User: The target is an archaeal DNA-binding protein, possibly one domain of it: MSEMTEEGEEGNASAYEKALEEARKERIAELQRRETLKQLLEPAAYERLANIRAASPQTYQQLASLVIYLYQNGQLRGKLSEEALQQLIGKIVSNRRETKITRISK

The starting nanobody, numbered sequentially, is: QVQLQESGGGLVQPGGSLRLSCTASESTSSIFVMGWYRQISGKERELVARISLIDDRIDYSDSVKGRFTITRDNTKNTVYLQMNSLKRGDTAVYYCNAGLVGGSGPKEIWGQGTQVTVSS

The two are predicted to dock like this:
């Protein structure tokens, strides 16, 4: 909002430029992550992940993070199948239900 | 909040056997991997064995292959580590570890540890 205004202090301009740089870094990181995921997933699994990205960005972010985690910890042997991806989706969905139910009851 | 409880440690002679167990306090529905690490005195914590709850794939450190076996029982939210042919070099604190789905990404939890001492 007013961060685009020309105030008499360089601090406001620096904060704006910092925010722009952070947004660019996040965009670059996401593109790199998609390239990594393409290499880690069988074609059918990657296609399903792309559909999830369009339909549910929250589920996509959790799922993408989990696949990368499995790779980084040496738990992927070959590319992740669509069946294995479905099991990971199940764990994400179950976690949300358990968390949501706990909040409501309190 | 998921918590891990280890049991089964103790004192054993070389060549003996022990079975460790680790039970999750709640459903393992959010857990995607469980395993065992150990800390030998004066050394960093190291992987011993782990099992994926996604596809049941198992990883062992080279130092325990053929001697240790990890298994799980989904009905009890429990993983076991059968340790055979124990050596003095296996003396350590053994920690259960799990990877969970968290709200902002995967996270790890650790048990309190159980002492295994191999001594004549």
């Amino acid at each position: 909002m007013s961060e685009m205004t020309e105030e008499g202090e360089e601090g406001n301009a620096s904060a704006y430029e910092k925010a722009l740089e952070e947004a660019r870094k996040e965009r670059i990181a996401e593109l790199q992550r998609r390239e990594t995921l393409k290499q880690l997933l069988e074609p059918a699994a990657y296609e399903r992940l792309a559909n999830i990205r369009a339909a549910s960005p929250q589920t996509y972010q959790q799922l993408a993070s989990l696949v990368i985690y499995l790779y980084q910890n040496g738990q992927l042997r070959g590319k992740l199948s669509e069946e294995a991806l479905q099991q990971l989706i199940g764990k994400i969905v179950s976690n949300r239900r358990e968390t949501k139910i706990t909040r409501i009851s309190k | 909040q998921v918590q891990l409880q280890e049991s089964g440690g103790g004192l054993v002679q070389p060549g003996g056997s022990l079975r460790l167990s680790c039970t999750a306090s709640e459903s393992t529905s959010s857990i995607f991997v469980m395993g065992w690490y150990r800390q030998i005195s004066g050394k960093e914590r190291e992987l011993v064995a782990r099992i994926s709850l996604i596809d049941d794939r198992i990883d062992y450190s080279d130092s325990v292959k053929g001697r240790f076996t990890i298994t799980r029982d989904n009905t009890k939210n429990t993983v076991y580590l059968q340790m055979n042919s124990l050596k003095r070099g296996d003396t350590a604190v053994y920690y259960c570890n799990a990877g969970l789905v968290g709200g902002s990404g995967p996270k790890e939890i650790w048990g309190q540890g159980t002492q295994v001492t191999v001594s004549s």

Advisor: All structures and binding effects here are inferred by computation rather than observed.

User: What does the binder mutation E108I do in the first round?

Advisor: It is predicted to impair binding. Glu108 in CDR3 only grazes the target's Tyr69, yet with isoleucine there is no reliable pose. That faint contact does not explain the loss. The starting design remains the running best.

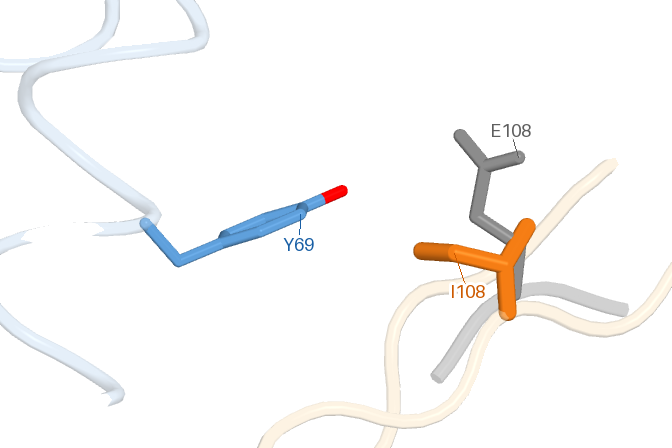
E108I near the target's Tyr69, with the old side chain gray, the new one orange and target residues blue. Dashes in these pictures mark polar contacts in a single prediction; a bond that most other predictions lack is treated as absent in the text.

User: What about R57W in CDR2?

Advisor: This mutation outperforms the start in silico and becomes the running best. Arg57 lies against the target's Arg77, putting two positive charges together. Tryptophan packs against both Arg77 and Gln75, so it probably removes repulsion while supplying a broad contact surface.

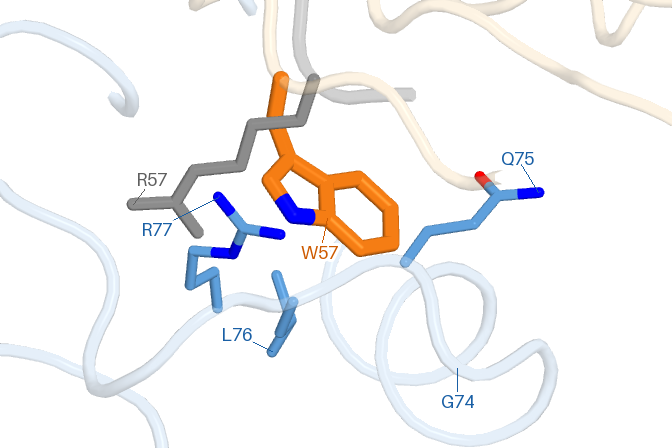
R57W with target residues Gly74, Gln75, Leu76 and Arg77.

User: How does G102I fare?

Advisor: The calculation strongly disfavors it, and it is dropped. Gly102 in CDR3 donates or accepts a backbone hydrogen bond with the target's Gln62, while the isoleucine variant has no dependable pose. The loop may need glycine's small size or backbone freedom.

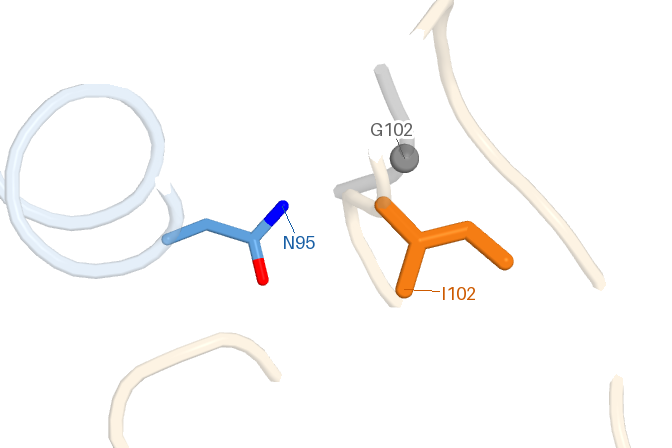
G102I beside the target's Asn95.

User: And S30R together with G103S?

Advisor: The pair is predicted to improve binding, and both join Trp57 in the running best. In CDR1, Ser30 simply rests on the target's Asn95. Arginine reaches along that helix from Ser94 to Glu98, hydrogen bonding to Asn95 and forming a salt bridge with Glu98. In CDR3, Gly103 skims the target's Gln62 and Asn95, whereas serine hydrogen bonds to Thr99.

The new polar contacts plausibly outweigh losses elsewhere, including the bond from the binder's Gly102 to Gln62, but neither mutation can be credited alone.

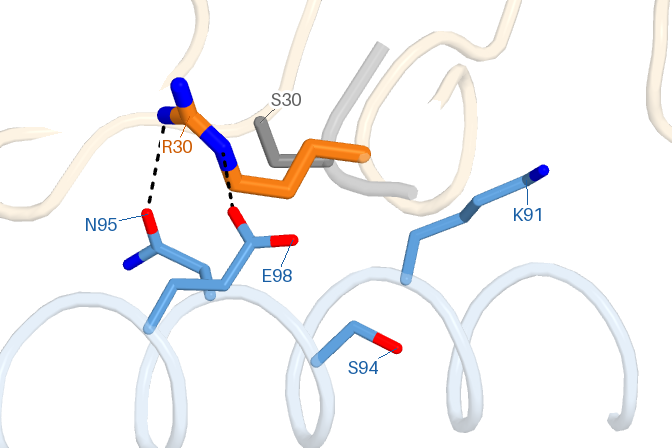
S30R with target residues Lys91, Ser94, Asn95 and Glu98.

User: What happens with R30K and I31F?

Advisor: Predicted binding is essentially unchanged, so the running best stays. Lys30 keeps the hydrogen bond to the target's Asn95 and the salt bridge to Glu98, though it packs less widely than arginine. Phe31 retains isoleucine's hydrogen bond to the target's Lys91, which uses the binder's backbone and so needs no particular side chain.

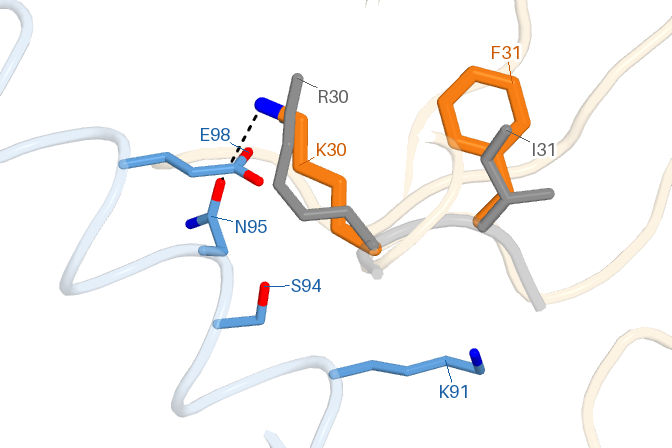
R30K and I31F with target residues Lys91, Ser94, Asn95 and Glu98.

User: How about R30P with S103T?

Advisor: This variant underperforms badly in silico, yields no trustworthy pose and is discarded. Proline cannot reproduce Arg30's bonds to the target's Asn95 and Glu98, and it constrains the backbone. Threonine keeps a hydroxyl, but its branch might disturb the bond Ser103 makes to the target's Thr99. Either could be responsible.

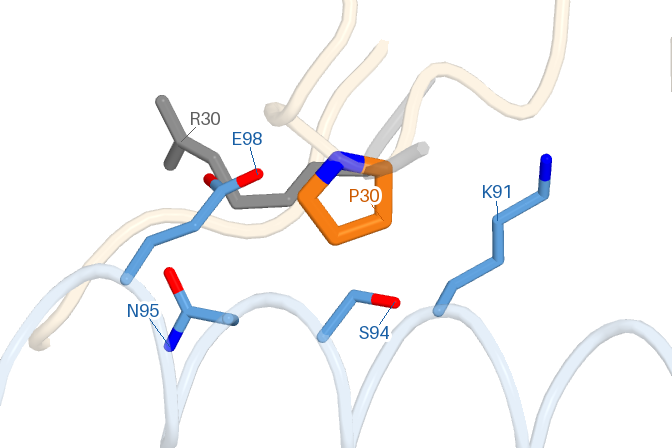
R30P laid onto the earlier design's pose, with target residues Lys91, Ser94, Asn95 and Glu98.

User: What comes of V33M plus G102Y?

Advisor: They are predicted to impair binding severely, and neither is kept. Met33 in CDR1 packs against the target's Gln75, which valine only brushes. Tyr102 trades glycine's faint contact with the target's Asn95 for an equally faint one with Gln62. Meanwhile, the binder's Arg30 loses its hydrogen bond to Asn95 and approaches the target's like-charged Arg97, suggesting an unhelpful shift of CDR1.

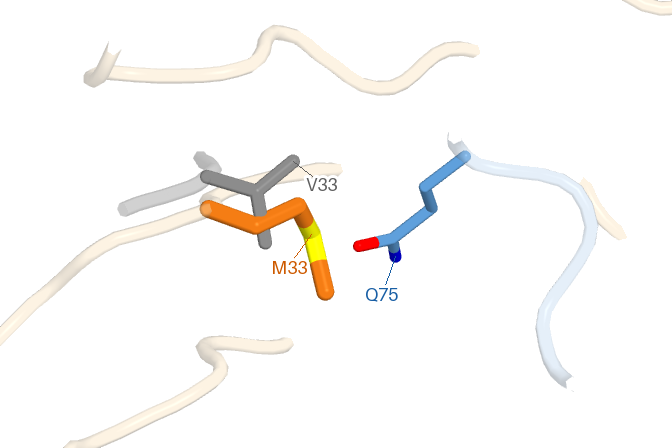
V33M beside the target's Gln75.

User: And W57R combined with V101L?

Advisor: The calculation heavily disfavors the combination, which has no convincing pose and is set aside. Replacing Trp57 restores a positive charge where the target presents Arg77. Val101 in CDR3 nestles against the target's Lys91, Ile92 and Asn95, where the longer leucine may not fit. The starting design has a pose despite Arg57, which casts suspicion on leucine without isolating it.

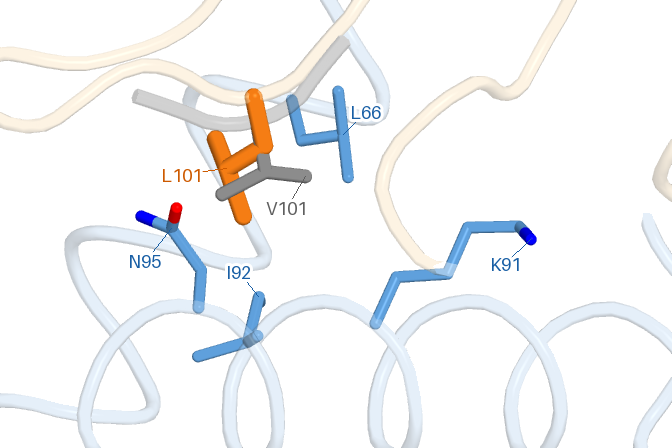
V101L with target residues Leu66, Lys91, Ile92 and Asn95.

User: What do V33S and P106W do?

Advisor: Together they underperform the running best in silico and are not retained. Ser33, like valine, hardly meets the target's Gln75. Trp106 in CDR3 keeps proline's packing against the target's Leu66 and Tyr69 and adds Ser65. The extra contact does not account for the decline; losing proline's rigidity or valine's support of the fold might.

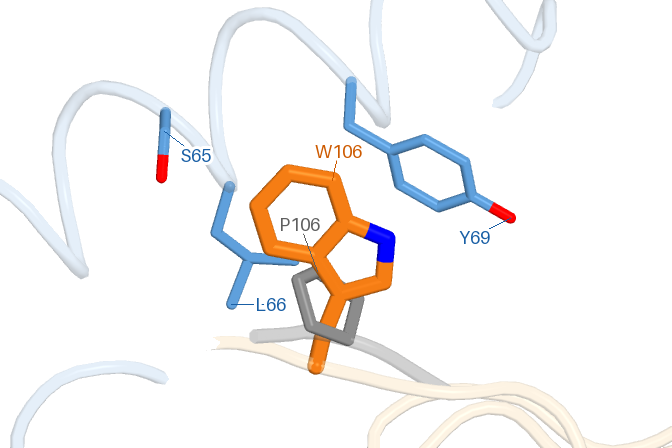
P106W with target residues Ser65, Leu66 and Tyr69.

User: What is the result for D55R?

Advisor: Binding is predicted to be greatly impaired, so Asp55 stays. This CDR2 aspartate makes only glancing contact with the target's Ala84, while arginine hydrogen bonds to the backbone of Arg77 and Lys79. Both of those target residues are positively charged, so reversing the binder's charge may cost more than the new bonds return.

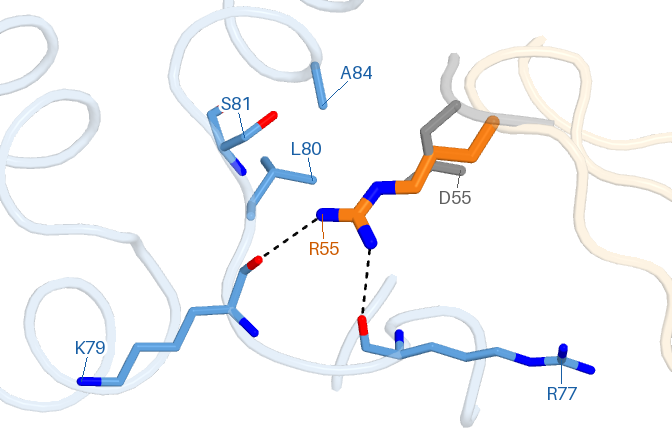
D55R with target residues Arg77, Lys79, Leu80, Ser81 and Ala84.

User: How does G102N compare?

Advisor: It is disfavored by the calculation and left out. Asparagine, like glycine, just brushes the target's Asn95, so contacts offer no explanation. Since isoleucine also fares poorly here, the loop's shape may depend on glycine.

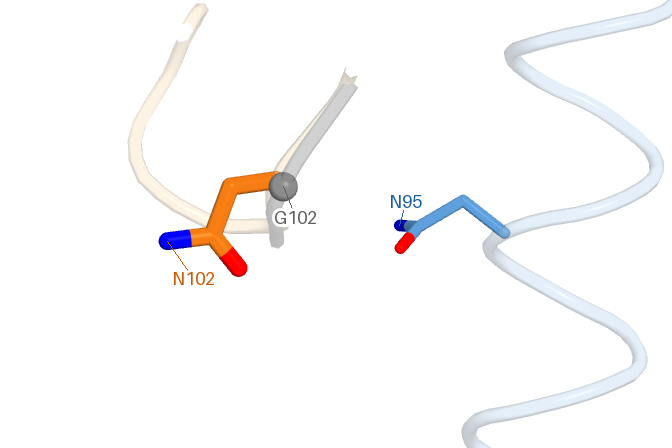
G102N beside the target's Asn95.

User: What about F32P and I54L?

Advisor: The pair falls far behind in silico, with no reliable pose, and is rejected. Phe32 in CDR1 covers the target's Leu66, Tyr69 and Leu70, a hydrophobic patch that proline could hardly fill. Ile54 in CDR2 rests on the target's Gln87 and Leu88. Leucine is the milder substitution, so losing the aromatic ring is the likelier cause, though that is an inference.

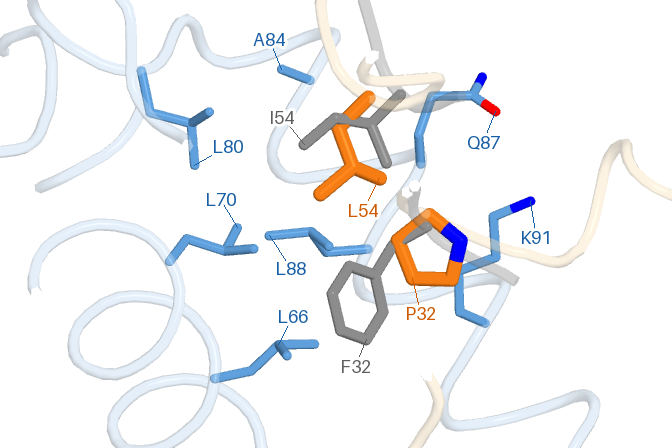
I54L and F32P laid onto the earlier design's pose, with target residues including Leu66, Leu70, Gln87 and Leu88.

User: And T28G with P106K?

Advisor: These mutations are strongly disfavored by the calculation, and the running best stands. Thr28 in CDR1 grazes the target's Lys91, while glycine makes no consistent contact. Lys106 packs against the target's Tyr69 and gains a backbone hydrogen bond to it, but loses proline's contact with Leu66. The binder's Ser29 also loses its bond to the target's Glu98. Both substitutions add flexibility, which may unsettle the loops.

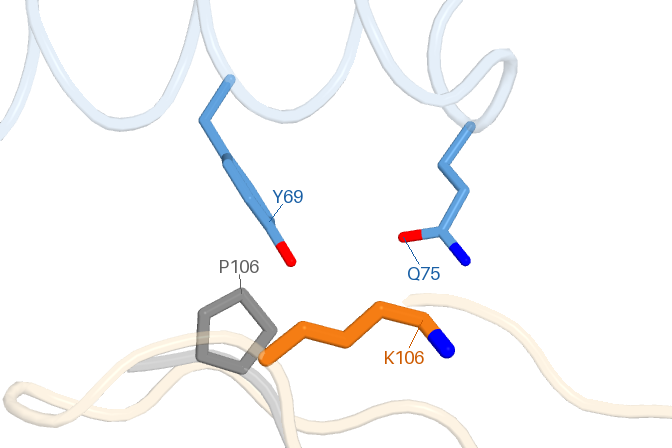
P106K with the target's Tyr69 and Gln75, the old binder laid onto the new pose.

User: What does S103L do?

Advisor: It is predicted to impair binding, so Ser103 remains. Leucine packs against the target's Thr99 but cannot make serine's hydrogen bond to it. A small polar side chain appears to suit this spot better.

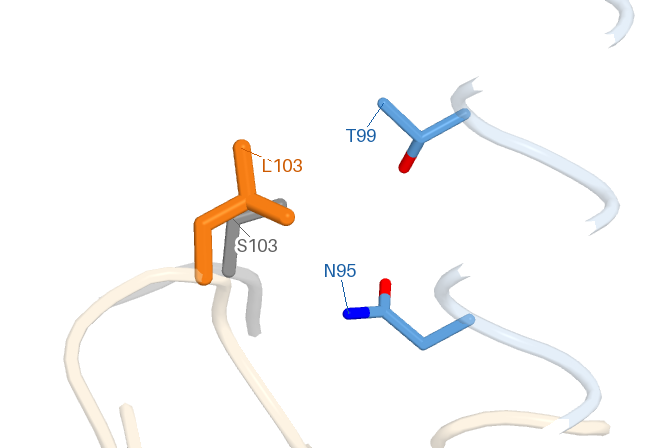
S103L with target residues Asn95 and Thr99.

User: How do I31F and I54Y fare together?

Advisor: They outperform the running best in silico, and both are carried forward. Phe31 keeps the backbone bond to the target's Lys91. Whereas Ile54 touches the target's Gln87 and Leu88, tyrosine packs among Leu70, Leu76, Leu80 and Leu88 and hydrogen bonds to the backbone of Gln75. Its ring suits the leucine cluster, and its hydroxyl finds a polar partner.

The binder's Leu53 also gains a backbone bond to Lys91, although Ser29 and Arg30 give up contacts with the target's Glu98. Tyr54 probably drives the gain, since I31F with R30K changes little, but it is not tested alone.

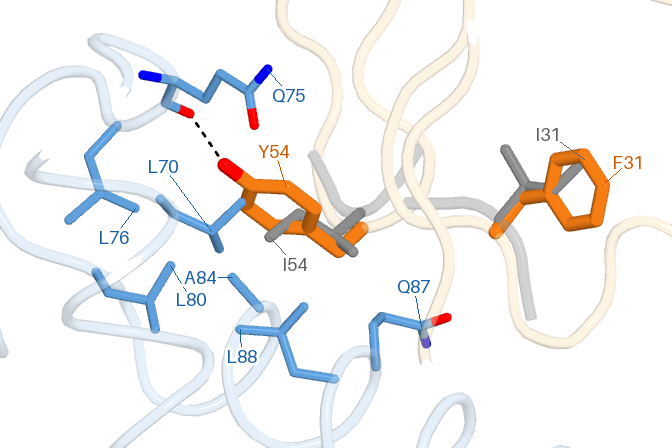
I54Y and I31F with target residues including Leu70, Gln75, Leu76, Leu80 and Leu88.

User: What happens with F32L and Y54H?

Advisor: The variant underperforms by a wide margin in silico, lacks a credible pose and is dropped. Leucine offers less surface than Phe32 to the target's Leu66, Tyr69 and Leu70. Histidine is shorter and more polar than Tyr54, so it may neither fill the leucine cluster nor reach the target's Gln75 backbone. Their individual effects cannot be separated.

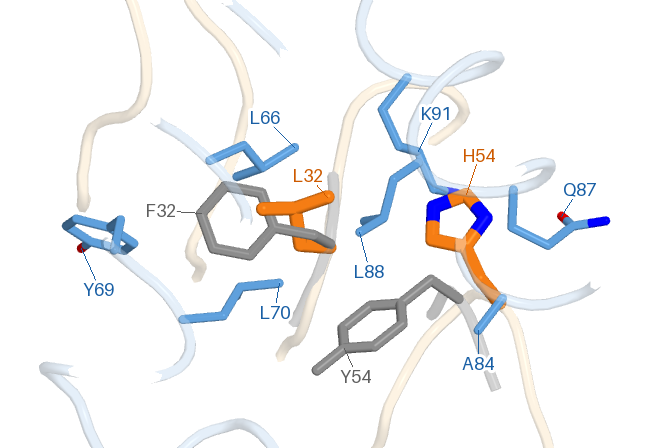
Y54H and F32L laid onto the earlier design's pose, with target residues including Leu66, Tyr69, Leu70 and Leu88.

User: And W57R with G102Y?

Advisor: The calculation disfavors this pair, leaving the running best intact. Arg57 replaces tryptophan's packing on the target's Arg77 with like-charge proximity, and Tyr102 merely skims the target's Gln62 and Asn95. The binder's Asp59 gains a salt bridge to Arg77, but its Ser103 switches from Thr99 to Asn95 and its Leu53 loses the bond to Lys91. Both mutations may contribute, given the single substitutions at these positions.

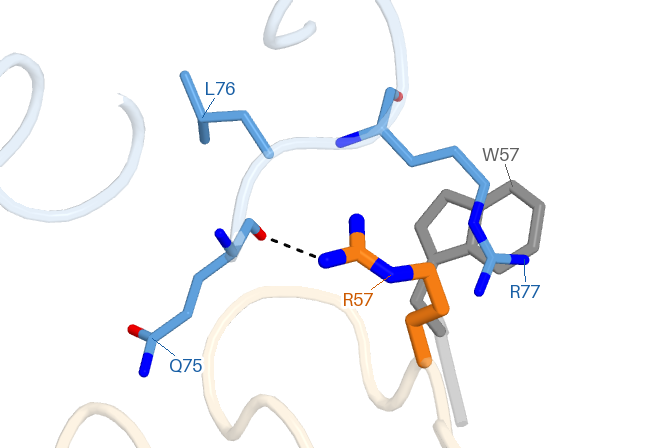
W57R with target residues Gln75, Leu76 and Arg77.

User: Which design is best overall?

Advisor: The one carrying S30R, I31F, I54Y, R57W and G103S, which has a confidently modelled interface and far outperforms the start in silico: QVQLQESGGGLVQPGGSLRLSCTASESTSRFFVMGWYRQISGKERELVARISLYDDWIDYSDSVKGRFTITRDNTKNTVYLQMNSLKRGDTAVYYCNAGLVGSSGPKEIWGQGTQVTVSS

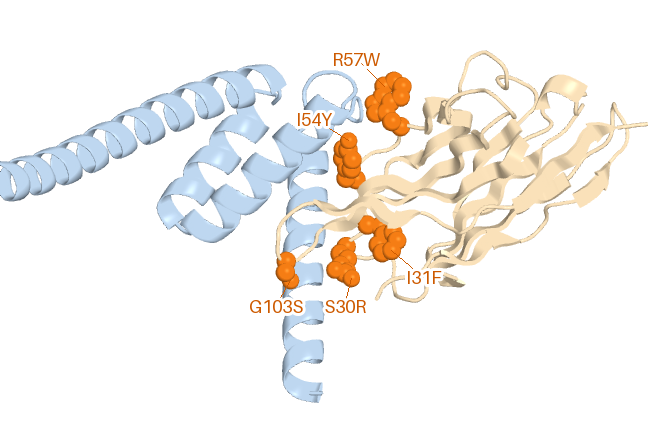
The final complex, with the target pale blue, the binder pale orange and side chains that differ from the start as orange spheres.

User: What does this target want from a binder?

Advisor: The predictions favor aromatic side chains on its hydrophobic surfaces: the binder's Phe32 against Leu66, Tyr69 and Leu70, and its Tyr54 among Leu70, Leu76, Leu80 and Leu88. Facing the target's Arg77, they favor neutral Trp57.

Along the target helix from Lys91 to Thr99, they favor backbone hydrogen bonds from binder positions 31 and 53, compact Val101, small polar Ser103, and a long polar side chain at 30 that bonds to Asn95, whether arginine or perhaps lysine. The binder's Gly102, Pro106 and Glu108 seem best preserved, though evidence for Pro106 comes only from paired mutations.

The calculations argue against positive charge at binder positions 55 and 57, any of the tested side chains at 102 and, less certainly, prolines in CDR1 or smaller residues at 32 and 54.